User: The target is a probable chorismate pyruvate-lyase from Moraxellaceae: MTLSTPWLSQSRYWQAQLASPAKEWLLSRGSLTAYLMTLSKGQFRVRVMAQGWHKPRLDERLSLGLPAQQWVWVREVALEGEGQIWVEARSIIPLRTLRGKGGRLRYLGSRSLGSLLFKGGKRGAMLIAKTERTQPRWLRRSCFYYDGRALLVQEAFLPALFSAAQGRQLIL

My starting nanobody is: QLQLVESGGGLVQAGGSMRLSCAASGSLSIARDGWHRQAPGKQRELVAAIAKDITNYDDSVKGRFTISRDNTKNTVYLQMNSLKVEDTAVYYCARSNFWDPDNPYWGQGTQVTVSS

Where does it sit?

Model: Mainly against target strands carrying Arg47, Met49, Ile85 and Glu88. All structures here, and all verdicts on binding, are computed rather than measured. Numbering runs sequentially along each chain, not by an antibody scheme. Each mutant is compared with the template, the best design so far.

User: What does Lys52→Gly + Trp99→Phe do to the nanobody?

Model: In CDR2, Lys52 hydrogen-bonds to the target's Val48 backbone and touches Met49. In CDR3, Trp99 covers target residues including Glu88–Arg90 and Gln154–Ala156. Predicted binding is greatly reduced. No reliable pose emerges, and either substitution could be responsible.

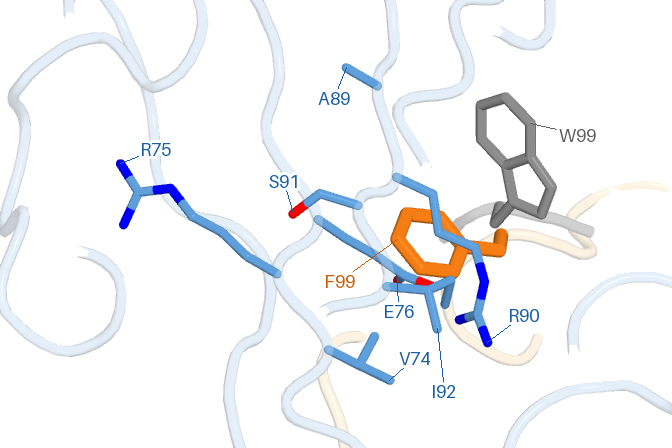
Trp99→Phe overlaid on the template's pose near target Glu76, Ala89 and Arg90, with the old side chain gray, the new orange and target residues blue. Dashes in these pictures mark polar contacts in a single prediction; some don't hold up in repeat predictions, and the text doesn't count them.

User: And Ile54→His + Asp100→Met?

Model: Ile54 in CDR2 rests against target Arg47 and Ile85, while Asp100 in CDR3 contacts target Met1 and forms a salt bridge with Arg57. The pair is predicted to diminish binding. Placement becomes uncertain, perhaps through lost nonpolar packing or charge pairing.

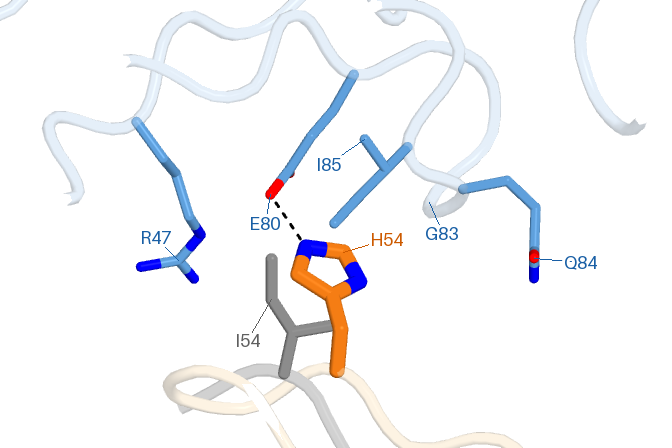
Ile54→His beside target Arg47, Glu80 and Ile85.

User: What about Arg32→Ser + Ile54→Pro?

Model: Arg32 in CDR1 forms a salt bridge with target Glu88, and Ile54 meets target Arg47 and Ile85. This is a large predicted loss, without a dependable pose. Serine cannot supply the charge, and proline may distort CDR2.

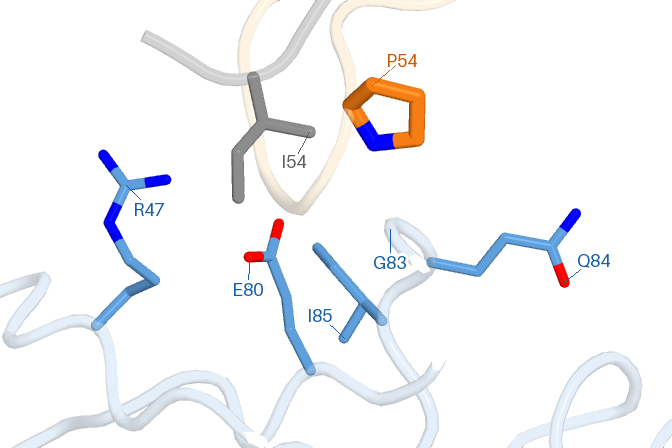
Ile54→Pro overlaid on the template's pose, near target Arg47 and Ile85.

User: Arg32→Thr + Phe98→Arg?

Model: Arg32 pairs with target Glu88, while Phe98 in CDR3 lies on target Met49, Glu76–Ala78 and Glu88. The calculation strongly disfavors the mutant and leaves its position unresolved. Despite nearby glutamates, arginine may replace an aromatic ring poorly, and threonine cannot keep the salt bridge.

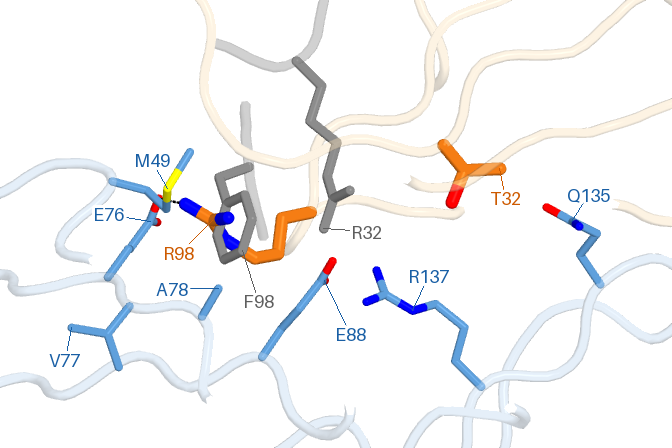
Arg32→Thr + Phe98→Arg with target Met49, Glu76 and Glu88.

User: Trp99→Phe + Asn103→Val?

Model: Trp99 covers the target patch around Ala89 and Ala156, while Asn103 in CDR3 only grazes target Met1 and Thr2. Predicted binding is greatly improved, and this becomes the template.

Phe99 keeps most of tryptophan's packing, and Val103 has no stable partner. The pose shifts: Ile54 gains target Glu80 and Gln84, and binder His36 reaches target Thr134, while Asp100 loses its hold on target Met1 and Arg57. The smaller ring may allow better seating, though neither substitution is isolated. That casts suspicion on Lys52→Gly in the first mutant.

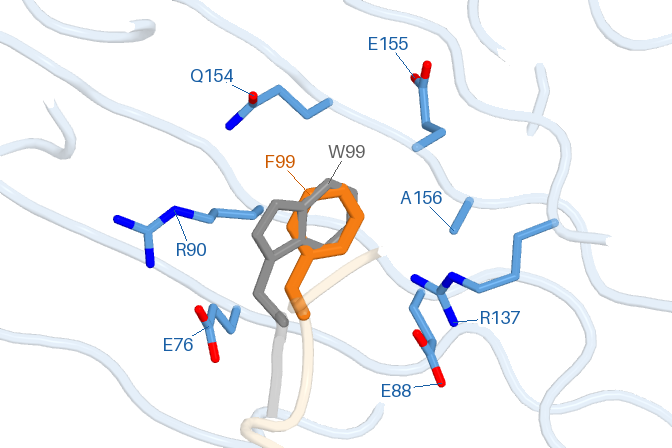
Trp99→Phe among target Glu88, Arg90, Gln154 and Ala156.

User: From there, Lys52→Gly + Asn56→Val?

Model: These CDR2 residues hydrogen-bond to the target backbone, Lys52 at Val48 and Asn56 at Ile85. The change is predicted to be very harmful. No clear pose results, plausibly because neither replacement offers a hydrogen-bonding side chain.

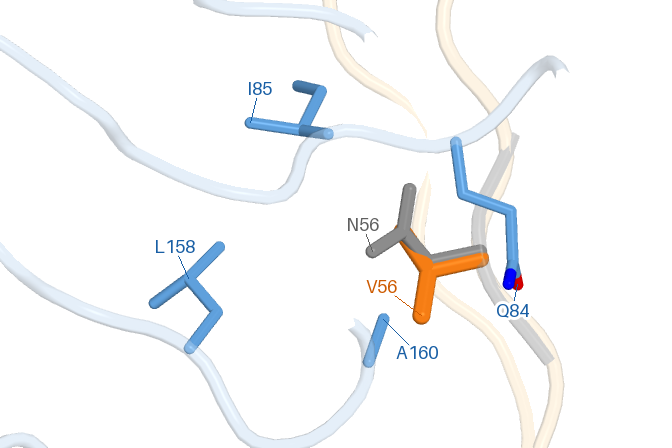
Asn56→Val overlaid on the template's pose, near target Gln84 and Ile85.

User: Tyr57→Arg + Phe98→Arg?

Model: Tyr57 in CDR2 bonds through its backbone to target Gln84, and Phe98 covers the area around target Met49 and Ala78. Predicted binding is sharply reduced, with no trustworthy placement. Both mutants carrying Arg98 fare badly, suggesting that the ring matters, although each has another substitution.

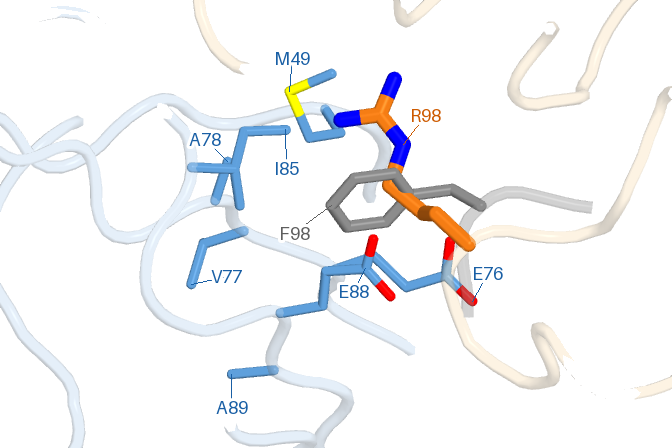
Phe98→Arg overlaid on the template's pose, near target Met49, Ala78 and Glu88.

User: How about Phe99→Leu + Asp100→Leu?

Model: Phe99 spans target Glu88–Arg90, Leu139 and Gln154–Ala156, while Asp100 now just brushes target Arg57 and Arg137. The pair is predicted to diminish binding greatly. The pose is uncertain, but leucine may cover those strands less well than a flat ring.

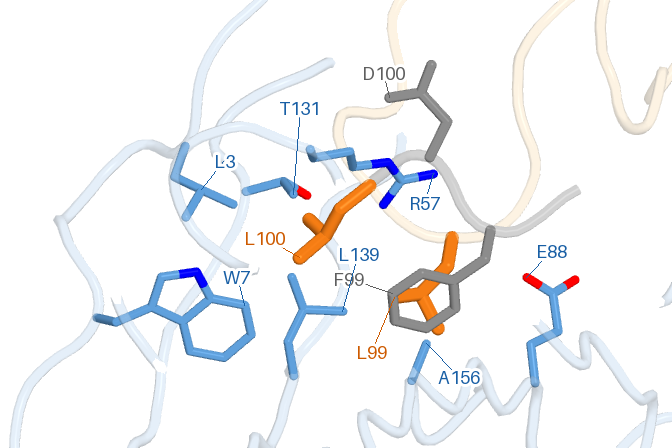
Phe99→Leu + Asp100→Leu with target Arg57, Glu88 and Leu139.

User: Ile30→Phe + Asn56→His?

Model: Ile30 in CDR1 touches target Met49, and Asn56 sits against target Gln84 and Ile85. The predicted loss is large, and no convincing complex forms. Both replacements are bulkier, so crowding is possible, as is loss of asparagine's hydrogen bond.

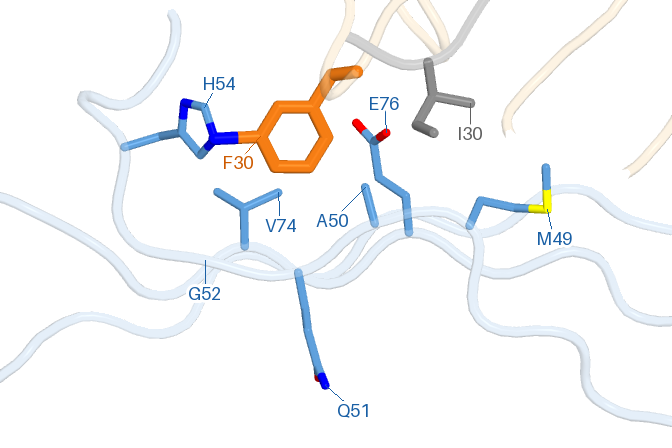
Ile30→Phe near target Met49, Ala50 and Gln51.

User: Phe99→Gln + Pro101→Arg?

Model: Phe99 lies over target Ala89 and Ala156, while its CDR3 neighbor Pro101 skims target residues including Arg57 and Arg137. This is strongly disfavored by the calculation, with no settled pose. Glutamine may sacrifice ring packing, and the added positive charge may repel those arginines.

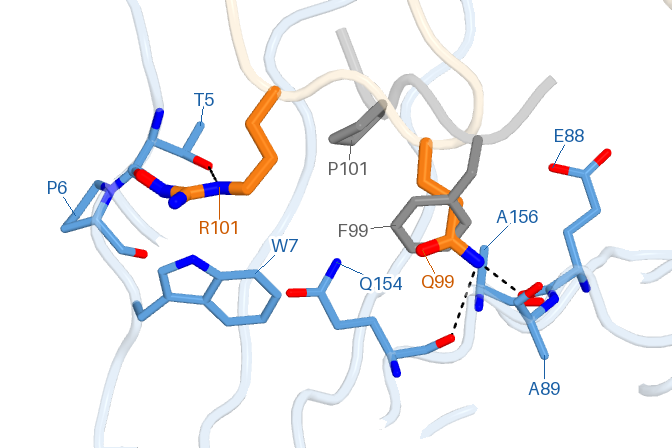
Phe99→Gln + Pro101→Arg with target Trp7, Glu88 and Ala156.

User: Ile54→Leu + Phe99→Pro?

Model: Ile54 contacts target Arg47, Glu80, Gln84 and Ile85, and Phe99 bridges the target strands bearing Ala89 and Ala156. Predicted binding is much reduced. Leu54 keeps target Arg47 and Ile85 and adds Met49, but Pro99 reaches only target Glu76 and Glu88. That shrunken CDR3 footprint is a likely cause.

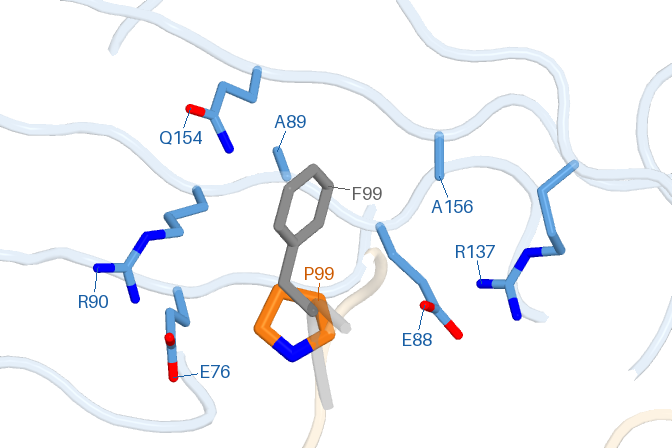
Phe99→Pro with target Glu76, Glu88 and Ala156.

User: Lys52→Asn + Ile54→Leu?

Model: Lys52 reaches target Val48 and Met49, and Ile54 nestles by target Arg47 and Ile85. The combination is predicted to be very harmful, leaving the pose undefined. Asparagine may be too short to reach the target backbone, though leucine could also contribute.

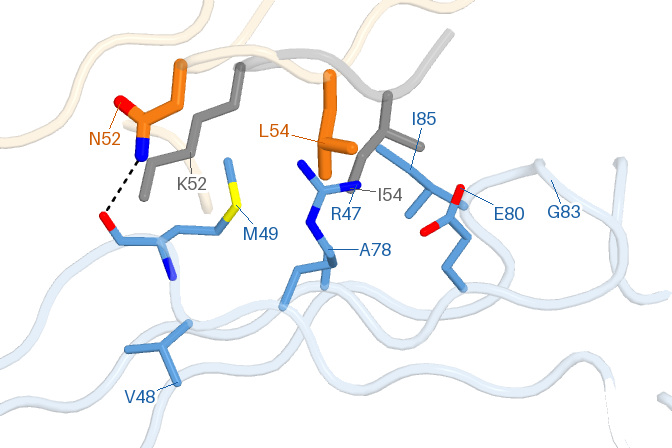
Lys52→Asn + Ile54→Leu near target Arg47, Val48 and Met49.

User: And Lys52→Ser + Ile54→Leu?

Model: The same CDR2 contacts are involved. Again there is a large predicted loss and no reliable placement. A small polar group apparently cannot stand in for lysine, but the shared Leu54 prevents a firm conclusion.

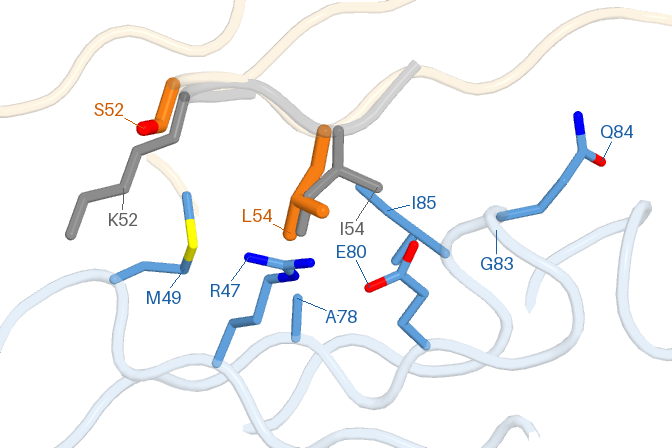
Lys52→Ser + Ile54→Leu near target Arg47, Met49 and Ile85.

User: Phe98→Tyr + Asp102→Leu?

Model: Phe98 presses against target Met49, Glu76–Ala78 and Glu88, whereas Asp102 in CDR3 hardly meets target Arg133. The calculation strongly disfavors this mutant and gives no clear pose. Tyrosine's hydroxyl may fit poorly, or Leu102 may unsettle the loop.

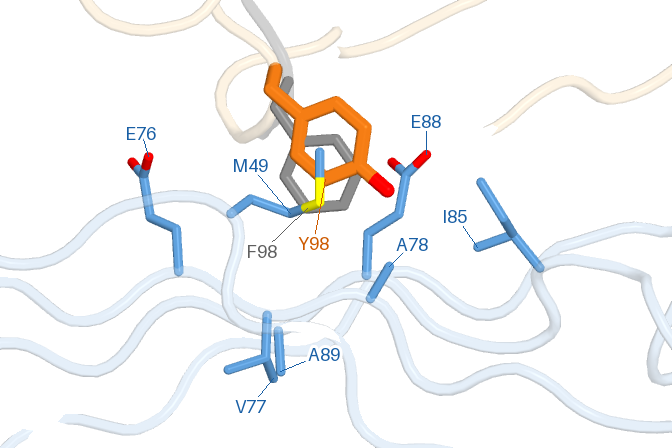
Phe98→Tyr among target Met49, Ala78 and Glu88.

User: Thr55→His + Pro104→Lys?

Model: Thr55 in CDR2 lightly touches target Gly83 and Gln84, and Pro104 in CDR3 rests on target Thr134. The pair is predicted to boost binding and joins the template.

His55 remains peripheral and Lys104 has no lasting partner, so their own contacts don't explain the result. Elsewhere, framework Asp59 gains a hydrogen bond to target Ser163, and Phe99 gains backbone hydrogen bonds with target Glu88 and Arg137, while His36 leaves target Thr134. The benefit may be indirect.

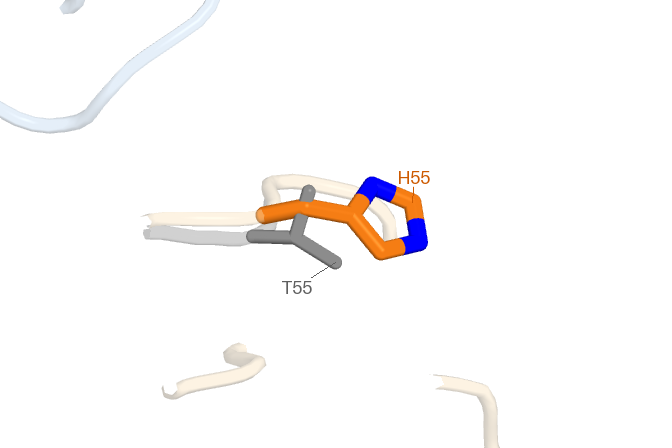
Thr55→His, with no target residue close enough to draw.

User: Asn56→Tyr + Val103→Ser?

Model: Asn56 lies against target Gln84 and bonds to the Ile85 backbone, while Val103 grazes target Gln135. Predicted binding is greatly reduced. Tyr56 retains only target Gln84, which Ile54 and Tyr57 both lose as the pose shifts. The large ring probably displaces CDR2.

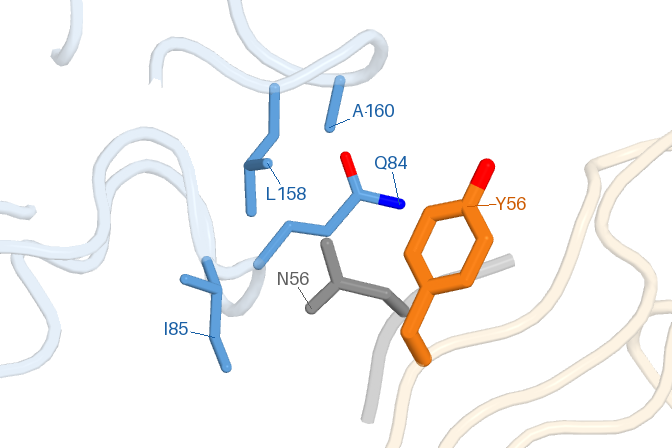
Asn56→Tyr near target Gln84, Ile85 and Leu158.

User: Which design comes out best?

Model: The one carrying Thr55→His + Trp99→Phe + Asn103→Val + Pro104→Lys, a large predicted gain over the start, with a confidently modelled interface: QLQLVESGGGLVQAGGSMRLSCAASGSLSIARDGWHRQAPGKQRELVAAIAKDIHNYDDSVKGRFTISRDNTKNTVYLQMNSLKVEDTAVYYCARSNFFDPDVKYWGQGTQVTVSS

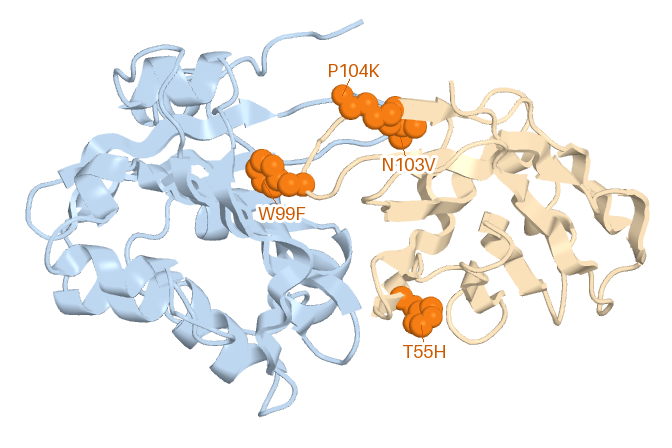
The final complex, with the target pale blue, the binder pale orange and substituted side chains as orange spheres.

User: What does this target want from a binder?

Model: The predictions favor phenylalanines at binder positions 98 and 99, one against target Met49 and Ala78, the other across Glu88–Arg90 and Gln154–Ala156. In CDR2, they favor long Lys52 and compact Asn56 for hydrogen bonds to the target backbone, with nonpolar Ile54 between them. Binder Arg32 and Asp53 supply charges complementary to target Glu88 and Arg47.

Since substitutions came in pairs, individual preferences remain inferences. Still, the predictions argue against shortening residue 32 or 52, replacing Ile54, Asn56 or Phe98, or making residue 99 nonaromatic. They favor keeping that core and varying peripheral positions such as 55, 103 and 104.